A nanobody against a blue copper domain protein

The target was a blue (type 1) copper domain-containing protein from Actinomycetes, possibly one domain of a longer chain. Its site consisted mostly of loops, with exposed hydrophobic side chains next to acidic ones.

Target sequence: MALAAGAGVIMLAACGSTGSAGPAASGGTPAGSMPGMHMPKAAAQPGKAVAANTVAIKNFAFAPAAVTVRVGTTVTWTNTDEEPHTVSATSGPFHSGALINGATYRYTFTKPGQYQYLCTIHPFMHGNVVVTQ

Starting nanobody (VHH): QVQLVESGGGLVQAGGSLRLSCAASGSSFIFNAMGWYRQAPGKQRDFLAVIGSRGNTRYADSVKGRFTISRDNAKNTAYLQMNSLKVEDTAVYYCAAFYFGLYPEEYWGQGTQVTVSS

Predicted structure:
Amino acid sequence: MALAAGAGVIMLAACGSTGSAGPAASGGTPAGSMPGMHMPKAAAQPGKAVAANTVAIKNFAFAPAAVTVRVGTTVTWTNTDEEPHTVSATSGPFHSGALINGATYRYTFTKPGQYQYLCTIHPFMHGNVVVTQ
Amino acid sequence: QVQLVESGGGLVQAGGSLRLSCAASGSSFIFNAMGWYRQAPGKQRDFLAVIGSRGNTRYADSVKGRFTISRDNAKNTAYLQMNSLKVEDTAVYYCAAFYFGLYPEEYWGQGTQVTVSS
Repeated sequence: MALAAGAGVIMLAACGSTGSAGPAASGGTPAGSMPGMHMPKAAAQPGKAVAANTVAIKNFAFAPAAVTVRVGTTVTWTNTDEEPHTVSATSGPFHSGALINGATYRYTFTKPGQYQYLCTIHPFMHGNVVVTQ
Repeated sequence: QVQLVESGGGLVQAGGSLRLSCAASGSSFIFNAMGWYRQAPGKQRDFLAVIGSRGNTRYADSVKGRFTISRDNAKNTAYLQMNSLKVEDTAVYYCAAFYFGLYPEEYWGQGTQVTVSS
């Protein structure tokens, strides 16, 4: 995503997986951007979105993994893991920073649609917000 | 330089077990998470399991109940115990480690081949 590359994070080179030393040496590879590193679909198994406006982040998962809300609803994410996590839309407008243990992130959905998101630190973590009229 | 080296792969009969190890060297820090992935020929690399620094875990549905991830922070090593192996488990298995310093970083091993014969 060219826009994400320009957001002040390290440019996504996308090629090569040289995940040796940190950013100063081999140019670490941003999570989830490597070719051939196809992440599984959203990890939750609920079958369909749950009507809820709160999501816990626990054991490397968003719980519930899929929620449905009406336009105008604020969704709140709370990280209950000791590991930091993020809430970042794969092609939408919301992007948290790192959420340490106990931190929350809130976003108010003003347009209907499906909003896939993931943790940019642990890209196997997927979630979905379905926003209805 | 951070290096992840997998070991313990090999040939095993269906129904058997293998234990993979992933030793990390060259880091002065404990990774936030370590995990295992695999890639079968002609397929994309799939997530299998992850373990956080305090032992919290997550498993892919395809391996839950058969595979167990663990880690030893003192040795900077993660393990994958694989039981009840099936021919479909044949793949190159990769270790990953995740660290959030100034930005998220991921590190990968070279992979170890696991072949499950019928």

Residues are numbered sequentially along each chain, without an antibody numbering scheme. Initially, binder A33, F47 and V50 covered the target's aromatic pair F60 and F124. The binder's CDR2 loop made polar contacts with target E82 and E83, while CDR3 lay against target P84, I121 and H122. All structures and effects described here are model predictions, untested by experiment. Each mutant was made from the best design so far, called the reference, and compared with it.

After mutation of E to T at position 106, the predicted interface was more stable. This CDR3 glutamate had rested against target T29 and A31, whereas threonine only grazed those residues and I121, and the binder shifted. No substantial new contact explained the gain, although removing a partly buried charge may have helped. T106 was carried forward.

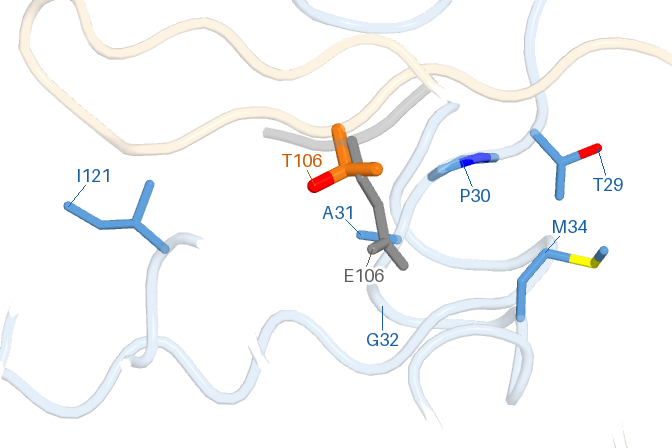
E to T at position 106, with the old side chain gray, the new one orange, and target residues including T29, A31 and I121 blue. In every panel, a dashed line is a polar contact in that particular model; the text follows the consensus of the predictions, so the two can differ.

Changing F to I at position 100 together with T to Y at position 106 gave a loss in predicted binding. Within CDR3, isoleucine kept phenylalanine's contacts with target P84 and I121 but lost A98. Tyrosine reached target M34 and hydrogen-bonded to the backbone of T120 and I121, yet the pose moved and binder P104 left target I121. The lost packing may have outweighed the new bonds, though neither mutation could be blamed alone.

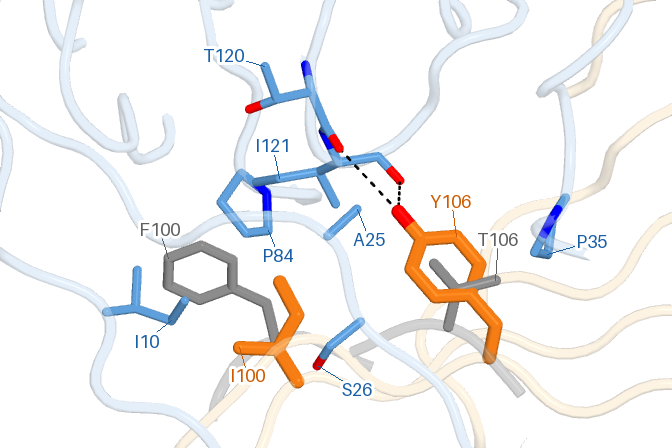
F to I at position 100 and T to Y at position 106, with target P84, T120 and I121.

Carrying A to L at position 33 and V to P at position 50, the binder was predicted to interact far more weakly than the reference. The CDR1 alanine and CDR2 valine had both lain against target F60, with the valine also meeting F124. The mutant could not be placed reliably. Leucine may have crowded the interface, and proline may have disturbed the binder's strand.

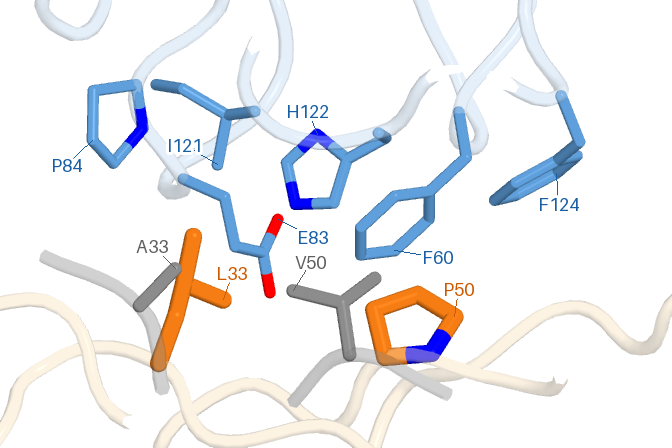
A to L at position 33 and V to P at position 50, with target F60 and F124.

On its own, A to L at position 33 was also expected to weaken the complex greatly. Again no dependable binding mode emerged, so leucine did not need the proline to do harm. Alanine's methyl group probably fitted against target F60 in a space too tight for a larger, branched side chain.

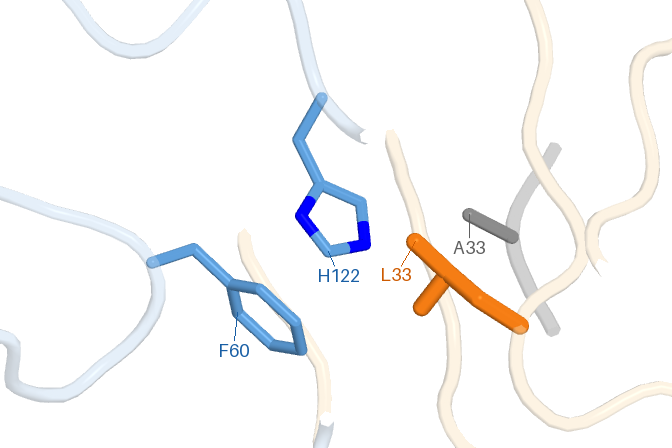
A to L at position 33, with target F60 and H122.

The mutant with F to Y at position 98 and E to L at position 105 was a computed improvement on the reference. In CDR3, phenylalanine had contacted target H122 and F124, and tyrosine kept only H122 in a shifted pose. Neither residue at position 105 had a lasting partner. The contacts did not reveal whether the added hydroxyl, the replacement of a charge or both were responsible. Both mutations entered the reference.

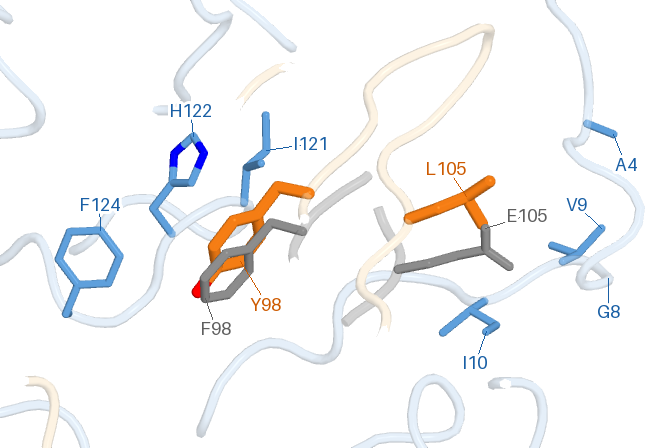
F to Y at position 98 and E to L at position 105, with target I121, H122 and F124.

With S to T at position 28, the modelled interface was about as stable as before. The pose shifted, but neither CDR1 residue consistently met the target, so the extra methyl group apparently had nothing to engage. The mutation was not kept.

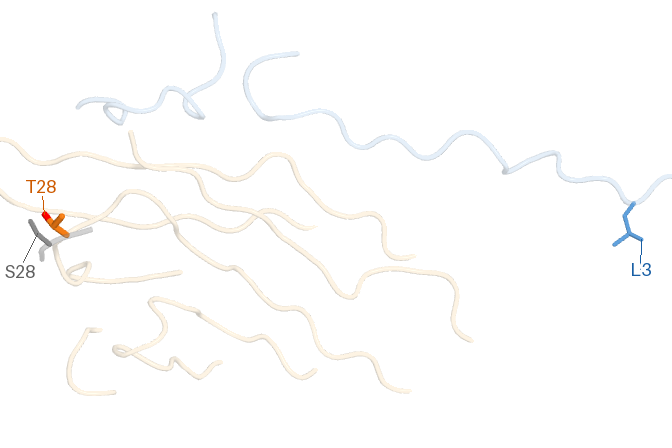
S to T at position 28, with target L3.

For N to P at position 32 combined with R to S at position 54, predicted binding was on a par with the reference. In CDR1, asparagine had brushed target E83 and P84, and proline brushed only E83. In CDR2, serine gave up arginine's salt bridge to target E82. As the binder moved, its F100 lost target P84, while its V2, Y98 and P104 gained target P23, F124 and T120, respectively. These gains may have offset the losses, and the reference stood.

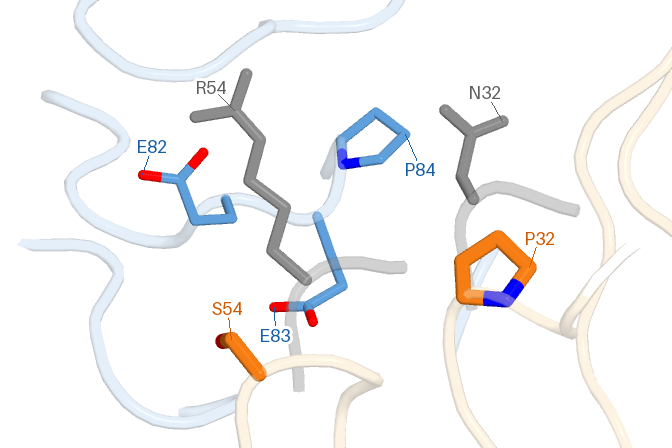
N to P at position 32 and R to S at position 54, with target E82, E83 and P84.

Bearing L to E at position 102, the binder roughly matched the reference in computed affinity. Neither side chain made a persistent contact, which probably explains why this CDR3 position accepted a charge. Leucine was retained.

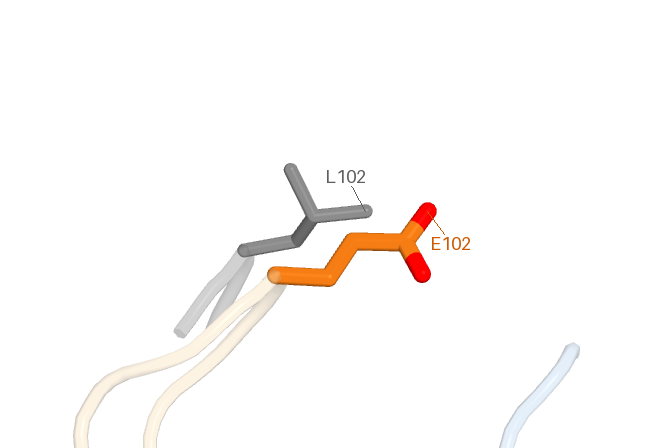
L to E at position 102, with the old binder laid onto the new pose and no target residue close enough to draw.

Together, G to P at position 101 and L to V at position 105 were expected to weaken the complex. Neither CDR3 position steadily engaged the target before or after, so direct contacts offered no explanation. Proline and the branched valine both restrict the backbone and might have reshaped the loop, consistent with a shift in pose. The pair was discarded.

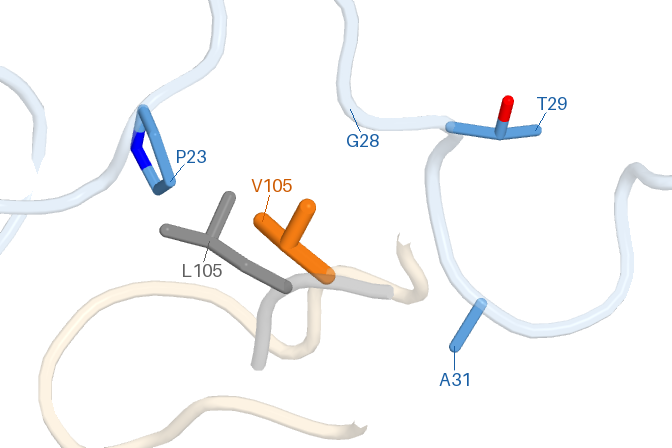
L to V at position 105, with the old binder laid onto the new pose, beside target P23, G28, T29 and A31.

The pairing of N to R at position 32 and S to Q at position 53 brought essentially no change in predicted binding. Arginine settled against target P84, which asparagine had only skimmed. Position 53 in CDR2 kept its hydrogen bond to target E83, presumably because that bond used the binder's backbone. The altered pose also brought binder F47 onto target P40 and binder Y98 onto target F124. The added contacts yielded no evident advantage, and neither mutation was adopted.

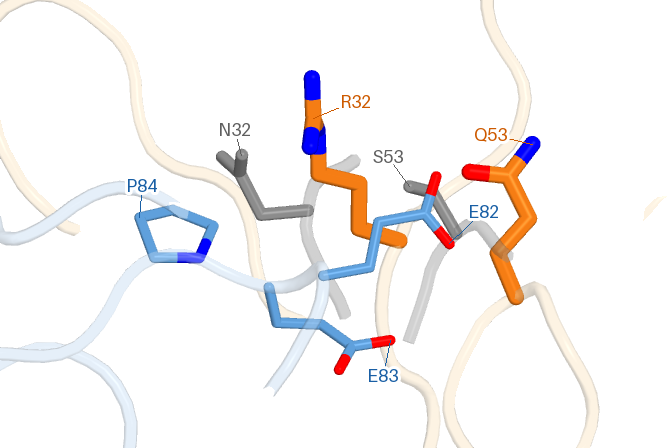
N to R at position 32 and S to Q at position 53, with target E82, E83 and P84.

After F to L at position 29 and Y to L at position 98, the modelled interface was less stable. Position 29 in CDR1 had no regular target partner in either form. Leucine at 98 kept the contact with target H122 and added I121. A flat aromatic ring may suit that histidine better, but the mutation at 29 could also have disturbed the binder's own packing. Both were dropped.

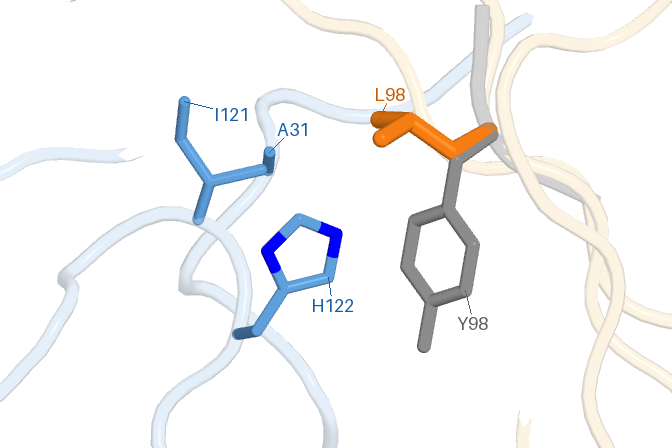
Y to L at position 98, with the old binder laid onto the new pose, beside target A31, I121 and H122.

With P to L at position 104, the binder formed a weaker predicted interaction than the reference. Proline had nestled against target L12 and I121, whereas leucine held only I121 in a changed pose. The compact ring may have both fitted this surface and stiffened CDR3. Proline stayed.

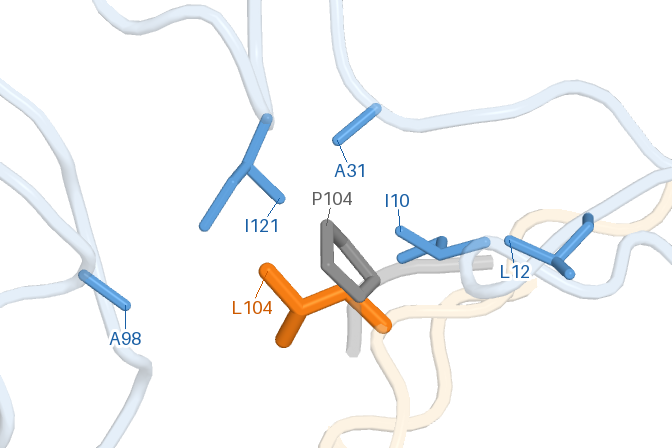
P to L at position 104, with target L12, A98 and I121.

Mutation of I to M at position 51 was expected to leave the complex about as strong as before. Despite some movement of the binder, both CDR2 residues made only glancing contact with target F60, suggesting little direct role in recognition. The reference was unchanged.

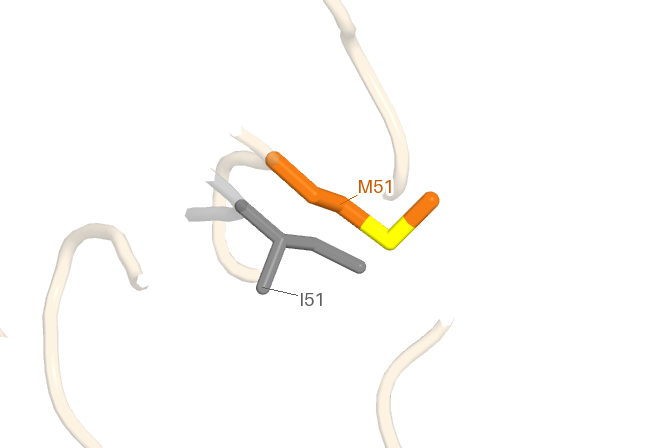
I to M at position 51, with no target residue close enough to draw.

The mutant with R to Y at position 58 was a step back in computed binding. This CDR2 arginine had lain against target F60 and A61 and hydrogen-bonded to the F60 backbone. Tyrosine preserved the packing and added target F124, but the bond disappeared and the pose shifted. The extra aromatic contact apparently could not replace a well-placed donor, and arginine was kept.

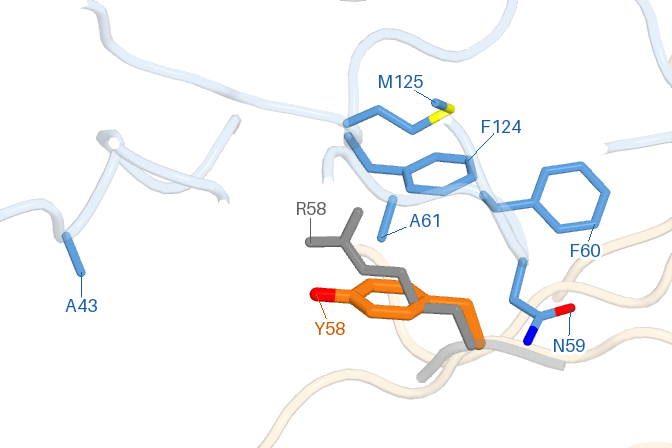
R to Y at position 58, with target F60, A61 and F124.

After G to Y at position 52, the predicted interface was far less stable. The CDR2 glycine had lightly touched target F60 and E83, and the mutant had no trustworthy placement. Glycine probably allowed a close approach that a bulky ring obstructed. The mutation was rejected.

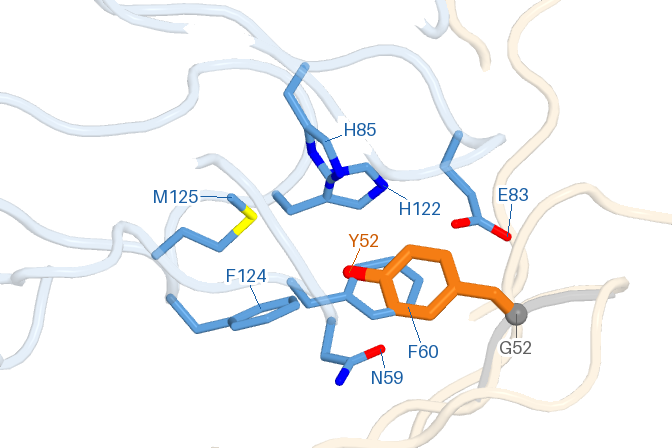
G to Y at position 52, with the mutant laid onto the earlier design's pose, beside target F60, E83 and H122.

The best design overall carried F to Y at position 98, E to L at position 105 and E to T at position 106. It was predicted to bind far better than the starting nanobody, with moderate confidence in the modelled interface.

Final nanobody: QVQLVESGGGLVQAGGSLRLSCAASGSSFIFNAMGWYRQAPGKQRDFLAVIGSRGNTRYADSVKGRFTISRDNAKNTAYLQMNSLKVEDTAVYYCAAYYFGLYPLTYWGQGTQVTVSS

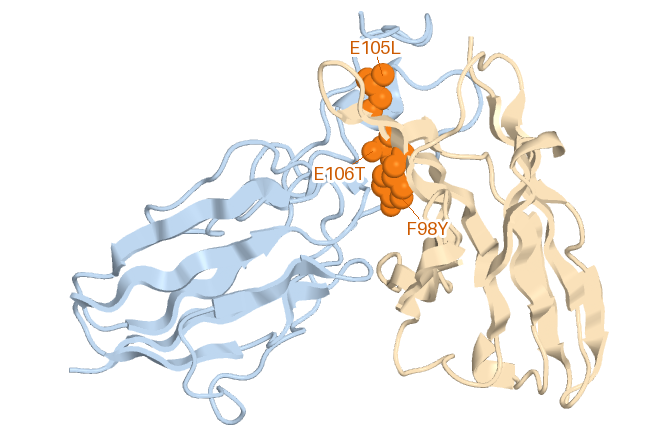
The final complex, with the target pale blue, the binder pale orange and the side chains that differ from the start as orange spheres.

The predictions favored a binder that approached target F60 closely, with small residues at 33 and 52, while its F47 and V50 covered target F124 and its R58 bonded to the F60 backbone. In CDR3 they favored an aromatic residue at 98 against target H122, with F100 and P104 around target I121, although only P104 was tested alone. Binder S53, R54 and N56 met the target's acidic pair, but the salt bridge was dispensable in one double mutant. Uncharged residues at 105 and 106 accompanied the gains. The main things to avoid were bulk at 33 or 52, followed by loss of the arginine at 58 or the proline at 104.